User: The target is a DNA-binding transcriptional regulator, or possibly one domain of it: MRKKTDTQTARLIVDSLGGTTAVANICEVKPASVSGWLKSGMPEGRLLFLQKKFKRIPVIKHAVAN

The starting binder is this antibody Fv: VH: QVQLVESGPGLVQPSQSLSITCTVSGFSMTGNDVHWVRQSPGKGLEWLGVISGSGATLYNAAFISRLSITKDNSKSQVFFKMNSLQPNDTAVYYCDRHSEDSYADVYWGQGTLVTVSA VL: DVLMTQSPLSLPVSLGDQASISCRSSQTLLVNDGETYLEWYLQKPGQSPKLLIYKVSNRAYGVPDRFSGSGSGTDFTLKISRVEAEDLGVYYCFQEMYFPATFGGGTKLEIK

Modelled complex:
């Protein structure tokens, strides 16, 4: 079973990085995939990827998937 | 001791590209983010972008079409390039270091004035 | 973008006075750990900005204890309990939780 953030955490991360298009570019996915994360939560693998890329950004650094 | 020094062209003609090198010492760039900020009388302090310790970049959307930030960890240098300069891009340009380990650790360079002739 | 609004724009004081500077954000600056990542900088004439306060109320290294920060949500305050000549300059609030990171417009602390 794959862990995800809650949707509020996904929104905070996406807003923190400058929006759906910015996150899609960073993660090399379609914007629709990021919009899906806003509805269902960010998958743990995507969160870990962002945490490796941006170790200082507080919203990303402190986010967890359950 | 942490030090950042910006080296830029001083004067740029309209529509030309700006290249600034930030040379850093006293810290490893792989554990630190380097931000770029400019300061002008008309717009005050504007954040332009960041390159993270891992080399990931974020750009202010207002600049993303003409801005590129790269780095060379082995030379302790960060490179700022902005295309299509206009007179309202006249500002003091700063690089500043933010530690991944501590929010108390922020150091700014002295800045370099870039004037775009009218 | 998160708009950071400072007041007053200019704050004339006598040396030894208490000074209070306000910063308001256009949206709440709160992460899931309950912390707020709001900073204050001082820029003295001819110098680059220097960090004074991080995470609302924590003094950076070497910052005298006459500086204190407070606030939550969208409303933040920097206080100087006893202004000294070295404190004169322009104070900026700053957020870097939501990119683009944004600065306030500045508050000039000056002798009346």
């Amino acid at each position: 079973m794959r862990k995800k953030t809650d949707t509020q955490t996904a929104r905070l991360i996406v807003d923190s990085l400058g929006g759906t298009t910015a996150v899609a570019n960073i993660c090399e996915v379609k914007p629709a995939s990021v919009s899906g994360w806003l509805k269902s939560g960010m998958p743990e693998g995507r969160l870990l990827f962002l945490q490796k890329k941006f170790k200082r950004i507080p919203v990303i650094k402190h986010a967890v998937a359950n | 001791q942490v030090q950042l020094v910006e080296s830029g062209p001083g004067l740029v003609q309209p529509s030309q590209s700006l290249s600034i090198t930030c040379t850093v010492s006293g810290f490893s760039m792989t554990g630190n983010d380097v931000h770029w900020v400019r300061q002008s009388p008309g717009k005050g302090l504007e954040w332009l972008g960041v390159i993270s310790g891992s080399g990931a970049t974020l750009y202010n959307a207002a600049f993303i079409s003409r801005l590129s930030i790269t780095k060379d960890n082995s030379k302790s240098q960060v490179f700022f390039k902005m295309n299509s300069l206009q007179p309202n891009d006249t500002a003091v340009y700063y690089c500043d270091r933010h530690s991944e380990d501590s929010y108390a650790d922020v150091y700014w360079g002295q800045g370099t004035l870039v004037t775009v002739s009218a | 973008d998160v708009l950071m609004t400072q007041s007053p724009l200019s704050l004339p004081v006598s040396l030894g006075d208490q000074a209070s500077i306000s910063c308001r954000s256009s949206q709440t600056l709160l992460v899931n750990d309950g912390e707020t990542y709001l900073e204050w900088y001082l820029q003295k004439p001819g110098q680059s900005p220097k960090l004074l306060i991080y995470k609302v109320s924590n003094r950076a290294y070497g910052v005298p204890d006459r500086f204190s920060g407070s606030g939550s949500g969208t409303d933040f305050t920097l206080k100087i309990s006893r202004v000294e000549a070295e404190d004169l300059g322009v104070y900026y609030c700053f957020q870097e939780m939501y990119f683009p990171a944004t600065f306030g417009g500045g508050t000039k602390l000056e002798i009346k």

Where do they meet?

Expert: The site joins two stretches of the target, one around Asp15 to Leu17 and a largely basic one from Lys53 to His62. Both heavy chain (HC) and light chain (LC) converge on the target's loop residue Arg56. Numbering is sequential along each chain, and residues without HC or LC belong to the target. All structures and outcomes here are computed predictions, plausible but unconfirmed by measurement.

User: What comes of lysine in place of LC Leu30, with proline in place of LC Tyr98?

Expert: The predicted effect is negative. LC Tyr98 rests against Asp15 and Ser16, while LC Leu30 has no lasting contact. The candidate cannot be placed reliably. Losing the aromatic ring may matter, but either edit could be responsible.

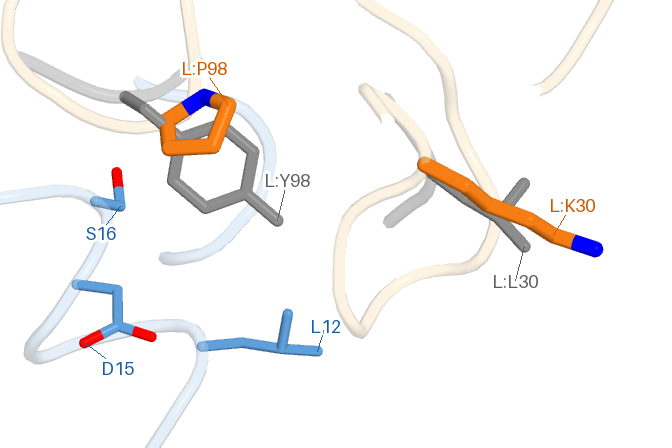
LC Pro98 and LC Lys30 overlaid on the earlier pose with Leu12, Asp15 and Ser16; old side chains are gray, new ones orange and target residues blue. These views use one predicted model apiece and draw its polar contacts as dashes; the discussion ignores those that don't recur across predictions.

User: And lysine in place of LC Glu96?

Expert: This is expected to reduce affinity. The glutamate forms a salt bridge with Arg56. No dependable pose emerges with lysine, which plausibly turns that attraction into repulsion.

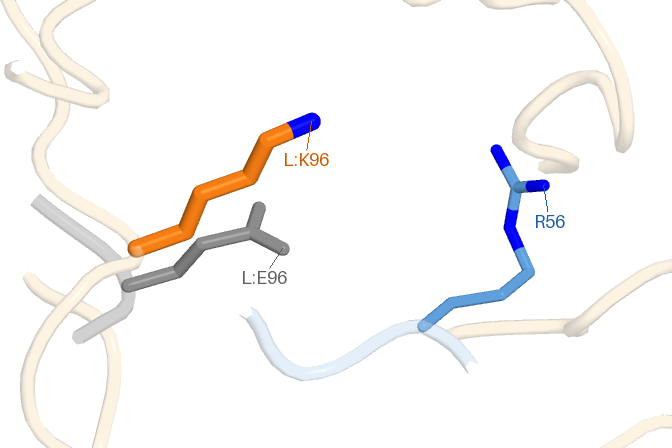
Lysine in place of LC Glu96, with Arg56.

User: What about asparagine in place of HC Ser99?

Expert: The predicted effect is neutral, so the start remains the running best. Both residues hydrogen-bond to Arg56 through their backbone, which may explain the tolerance. LC Val31 also picks up contact with His62, without evident benefit.

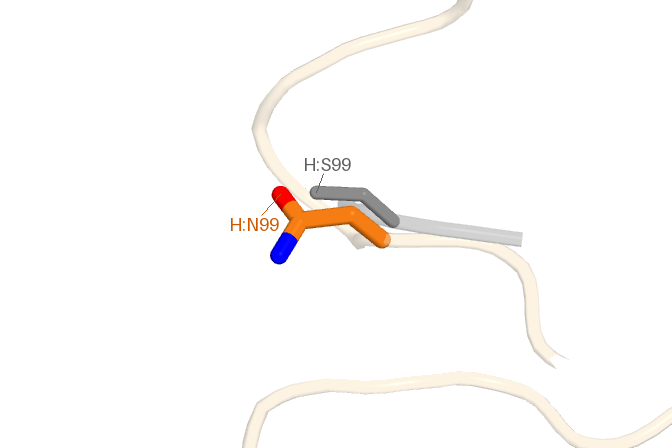
Asparagine in place of HC Ser99.

User: Lysine in place of LC Tyr98?

Expert: The calculation strongly disfavors it. Tyrosine's broad ring lies against Asp15 and Ser16, and a flexible lysine may cover them poorly despite its opposite charge to Asp15. Its own placement is uncertain.

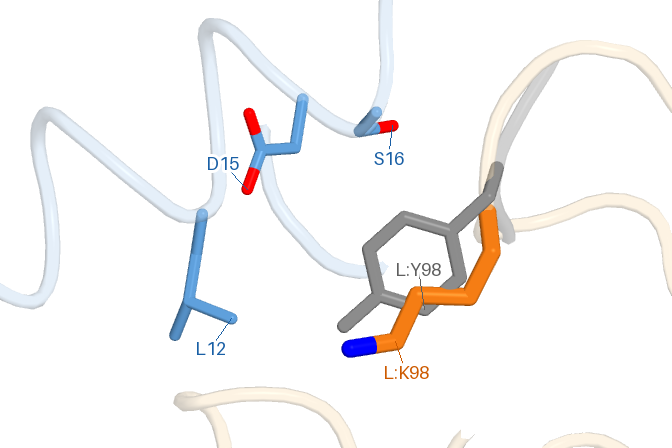
LC Lys98 on the earlier pose, with Leu12, Asp15 and Ser16.

User: Valine in place of HC Ala56, plus histidine in place of LC Tyr98?

Expert: Together they are predicted to destabilize the complex greatly. HC Ala56 sits against Lys53 and Phe54. Branched valine might crowd them, and histidine might cover Asp15 and Ser16 less well, but the pose is unresolved and the effects cannot be separated.

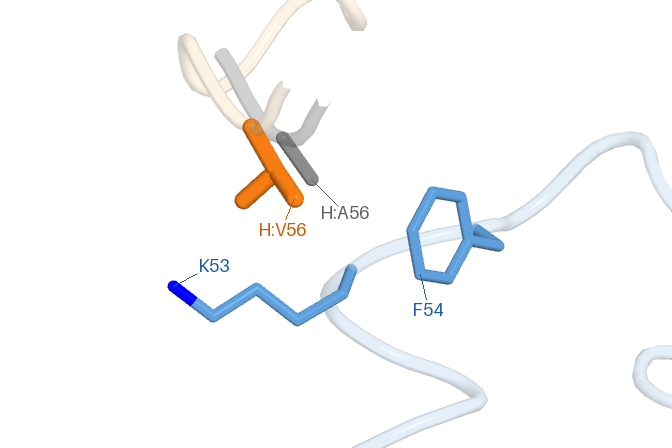
HC Val56 on the earlier pose, with Lys53 and Phe54.

User: How does aspartate in place of HC His98 fare?

Expert: The predicted effect is strongly negative. Histidine both hydrogen-bonds to Arg56 and lies against it. An acid might seem a natural partner for arginine, yet no reliable arrangement appears, perhaps because short aspartate offers too little packing surface.

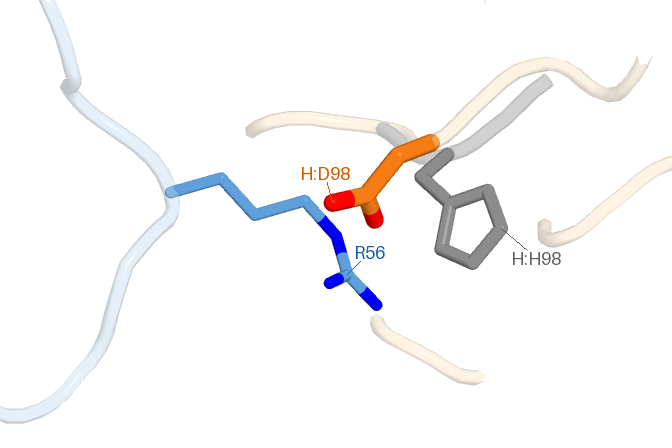
HC Asp98 on the earlier pose, with Arg56.

User: Valine in place of HC Asp33, and threonine in place of HC Leu58?

Expert: This candidate is expected to reduce affinity sharply. HC Asp33 flanks Arg56, and HC Leu58 meets the hydrophobic Leu17 and Phe54. The new contacts are uncertain; removing the charge, shortening the nonpolar side chain, or both could be costly.

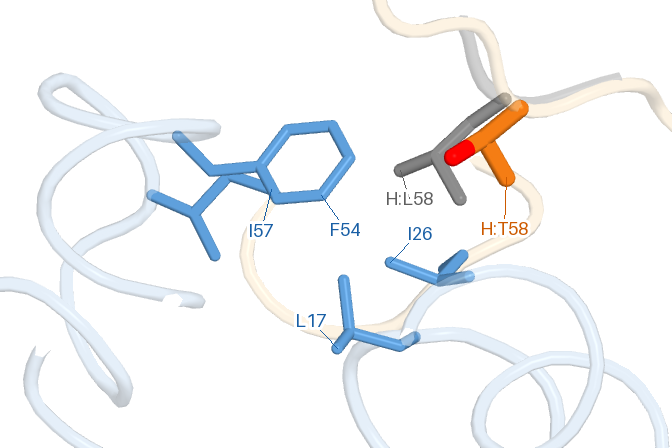
HC Thr58 on the earlier pose, with Leu17, Ile26, Phe54 and Ile57.

User: Asparagine in place of LC Phe99?

Expert: It is strongly favored by the calculation and becomes the running best. Phenylalanine touches Ile57 and shares a backbone-to-backbone hydrogen bond with Ser16. Asparagine makes that bond with Asp15 instead and settles against Leu17 and Gly18, while LC Met97 loses its hydrogen bond to Ser16 and LC Tyr98 its packing there. A smaller, polar residue may let this binder loop follow the target's backbone more comfortably.

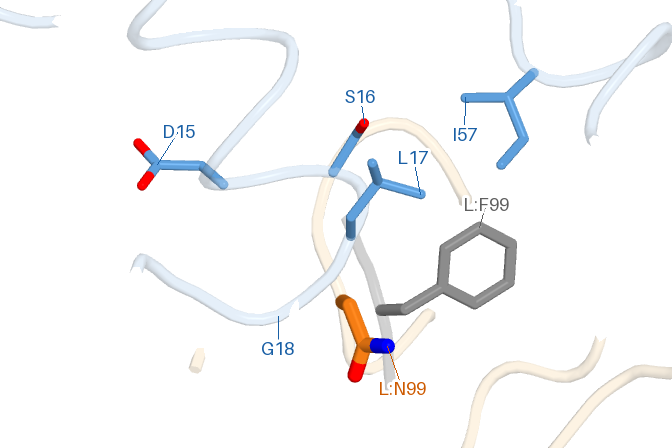
Asparagine in place of LC Phe99, with Asp15 to Gly18 and Ile57.

User: On that design, what about glutamate in place of LC Tyr37?

Expert: It is predicted to destabilize the complex severely. The tyrosine leans on Pro58, and aromatic rings generally pair well with proline. Glutamate probably cannot supply that surface, and the candidate finds no trustworthy pose.

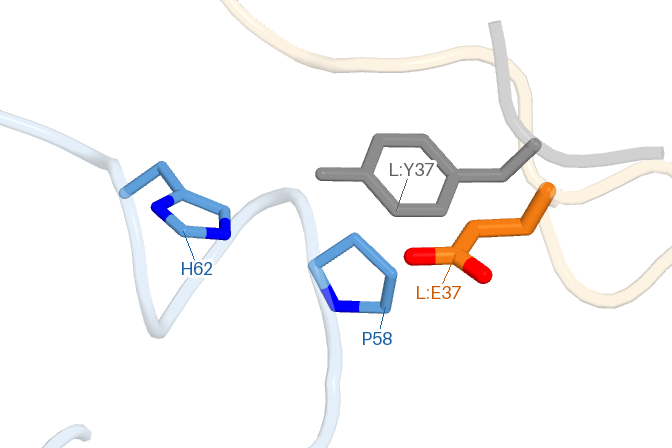
LC Glu37 on the earlier pose, with Pro58 and His62.

User: Tyrosine in place of HC Ala56?

Expert: The calculation disfavors it. Tyrosine keeps alanine's contacts with Lys53 and Phe54 and adds a hydrogen bond to Lys53, so the contacts do not explain the result.

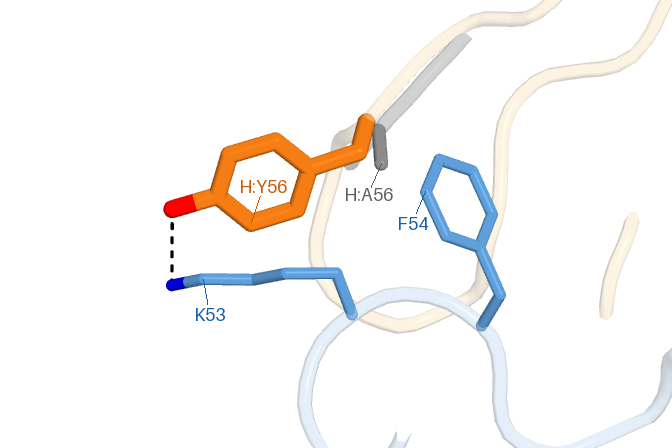
Tyrosine in place of HC Ala56, with Lys53 and Phe54.

User: Aspartate in place of HC Glu100, with leucine in place of HC Tyr103?

Expert: The pair is expected to reduce affinity greatly. HC Glu100 lies along Lys55, while HC Tyr103 covers Arg56 and Pro58 and hydrogen-bonds to the Arg56 backbone. Aspartate only grazes Lys55 and Arg56, and leucine hardly reaches Arg56. Although HC His98 regains a hydrogen bond to Arg56 that the running best lacks, the replacements seem too short; their separate costs are unknown.

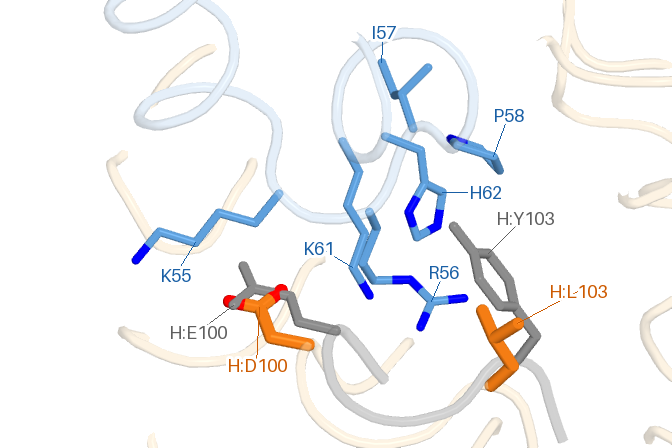
HC Asp100 and HC Leu103, with target residues including Lys55, Arg56 and Pro58.

User: Glutamine in place of HC Ala56, and leucine in place of LC Asp33?

Expert: Their predicted effect is strongly negative. Glutamine may be too bulky beside Lys53 and Phe54, or His62 may miss its polar neighbor, LC Asp33. With paired edits and an unsettled pose, both readings are tentative.

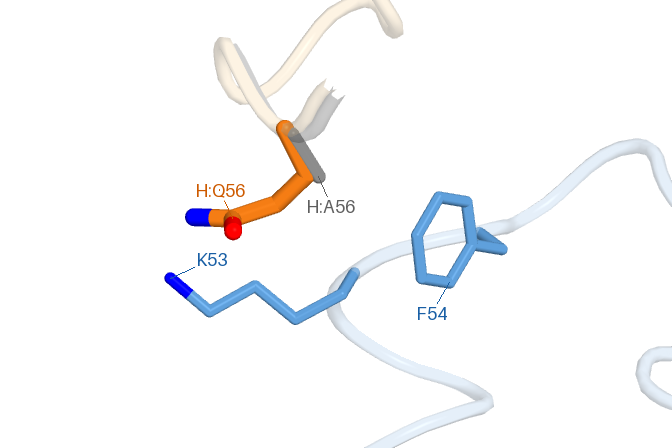
HC Gln56 on the earlier pose, with Lys53 and Phe54.

User: Arginine in place of HC His98?

Expert: This is predicted to stabilize the complex, and joins LC Asn99 in the running best. Like histidine, arginine lies against Arg56, but it brings two positive charges close, so the contacts offer no clear explanation. Arginines can stack, and the acidic HC Asp33 and LC Glu96 around Arg56 may offset the repulsion.

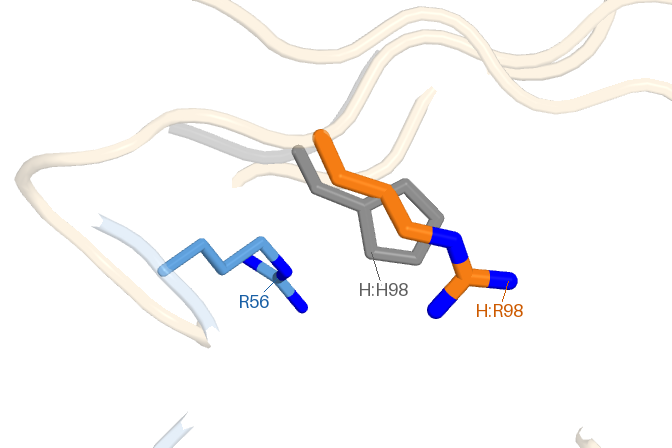
Arginine in place of HC His98, with Arg56.

User: Glycine in place of HC Ala56?

Expert: It is heavily disfavored by the calculation. Glycine removes the methyl group beside Lys53 and Phe54 and may loosen the loop, and the binder's placement becomes doubtful. Since tyrosine also loses ground, this spot seems to suit a small side chain.

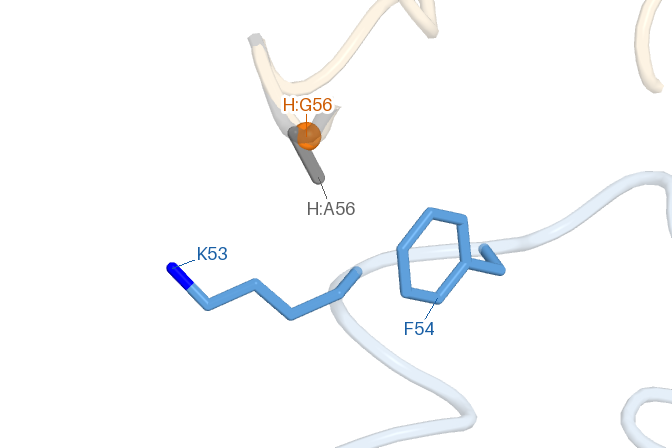
HC Gly56 on the earlier pose, with Lys53 and Phe54.

User: Glycine in place of HC Ala104, plus leucine in place of LC Met97?

Expert: They are expected to enhance affinity, and both enter the running best. Methionine merely brushes Ser16, whereas leucine rests on the nonpolar ring of Pro58. HC position 104 has no persistent target contact either way, but neighboring HC Tyr103 now hydrogen-bonds to Arg56 through its own backbone, replacing its bond to that residue's backbone. Either edit, or both, could account for the gain.

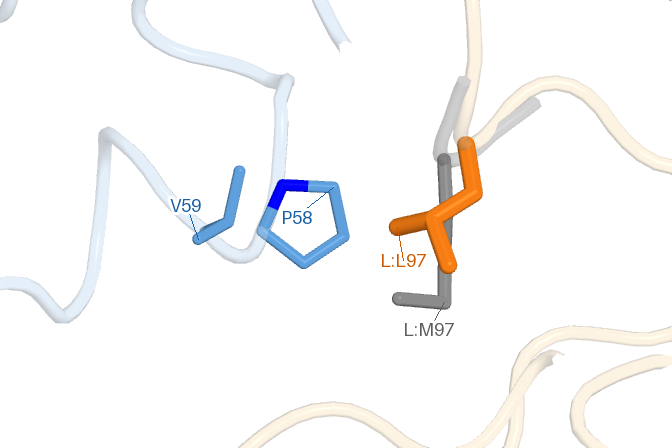
Leucine in place of LC Met97, with Pro58 and Val59.

User: Asparagine in place of HC Leu58, and serine in place of LC Asn99?

Expert: The predicted effect is very negative. HC Leu58 covers Leu17 and Phe54, while LC Asn99 now hydrogen-bonds to the backbones of Ser16 and Leu17 and nestles against Leu17 and Gly18. No credible pose remains, possibly because both edits disturb the hold on Leu17.

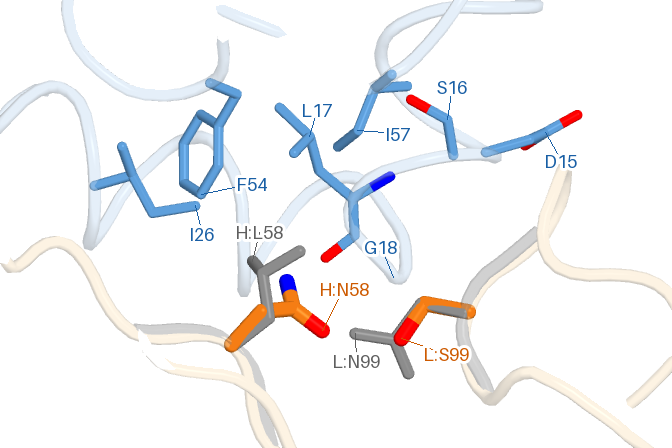
HC Asn58 and LC Ser99 on the earlier pose, with target residues including Ser16, Leu17, Gly18 and Phe54.

User: Arginine in place of LC Leu97?

Expert: It is predicted to destabilize the complex. Arginine gives up Pro58 and only skims Leu12, Asp15 and Ser16. LC Asn32 takes over from LC Tyr98 against Leu12, and LC Asn99 loses its hydrogen bonds to Ser16 and Leu17, suggesting that the long, charged side chain shifts the loop.

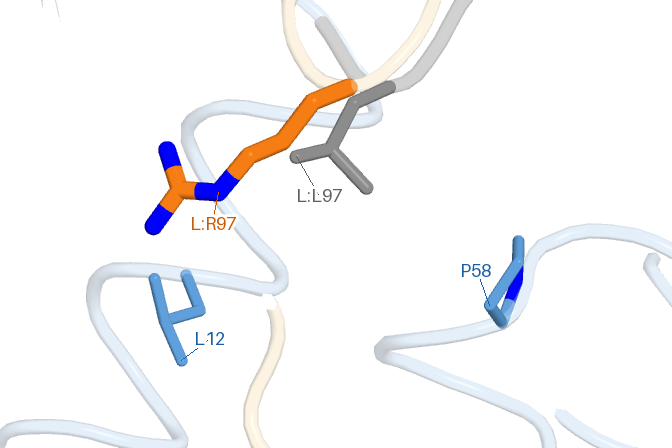
Arginine in place of LC Leu97, with Leu12 and Pro58.

User: Which design is best overall?

Expert: The one carrying HC Arg98, HC Gly104, LC Leu97 and LC Asn99. The calculation strongly favors it over the start and models its interface with confidence. Its sequence is: VH: QVQLVESGPGLVQPSQSLSITCTVSGFSMTGNDVHWVRQSPGKGLEWLGVISGSGATLYNAAFISRLSITKDNSKSQVFFKMNSLQPNDTAVYYCDRRSEDSYGDVYWGQGTLVTVSA VL: DVLMTQSPLSLPVSLGDQASISCRSSQTLLVNDGETYLEWYLQKPGQSPKLLIYKVSNRAYGVPDRFSGSGSGTDFTLKISRVEAEDLGVYYCFQELYNPATFGGGTKLEIK

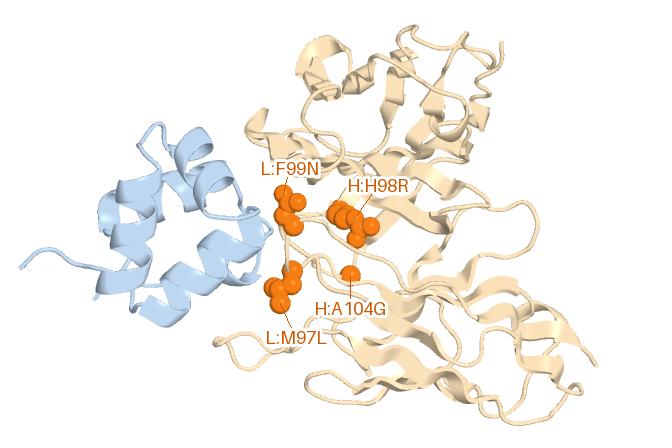
The final complex, with the target pale blue, the binder pale orange and side chains that differ from the start as orange spheres.

User: What does this target want from a binder?

Expert: The predictions favor surrounding Arg56 with both charge and packing surface: an acid at LC Glu96 for the salt bridge, large side chains at HC Arg98 and HC Tyr103, and HC Asp33 alongside. HC position 99 contributes its backbone and accepts serine or asparagine.

Around that center, they favor aromatic LC Tyr37 and nonpolar LC Leu97 on Pro58, small HC Ala56 against Lys53 and Phe54, and hydrophobic HC Leu58 across Leu17 and Phe54. The stretch from Asp15 to Gly18 suits the ring of LC Tyr98 and a compact, polar LC Asn99. Support for HC Asp33, HC Leu58, HC Tyr103 and HC Gly104 is less direct, since they change only in paired edits.

The predictions argue against lysine at LC 96 or 98, arginine at LC 97, glutamate at LC 37, aspartate at HC 98, and either glycine or bulk at HC 56. In these models, an opposite charge or an extra hydrogen bond is not enough by itself; the side chain apparently has to fit as well.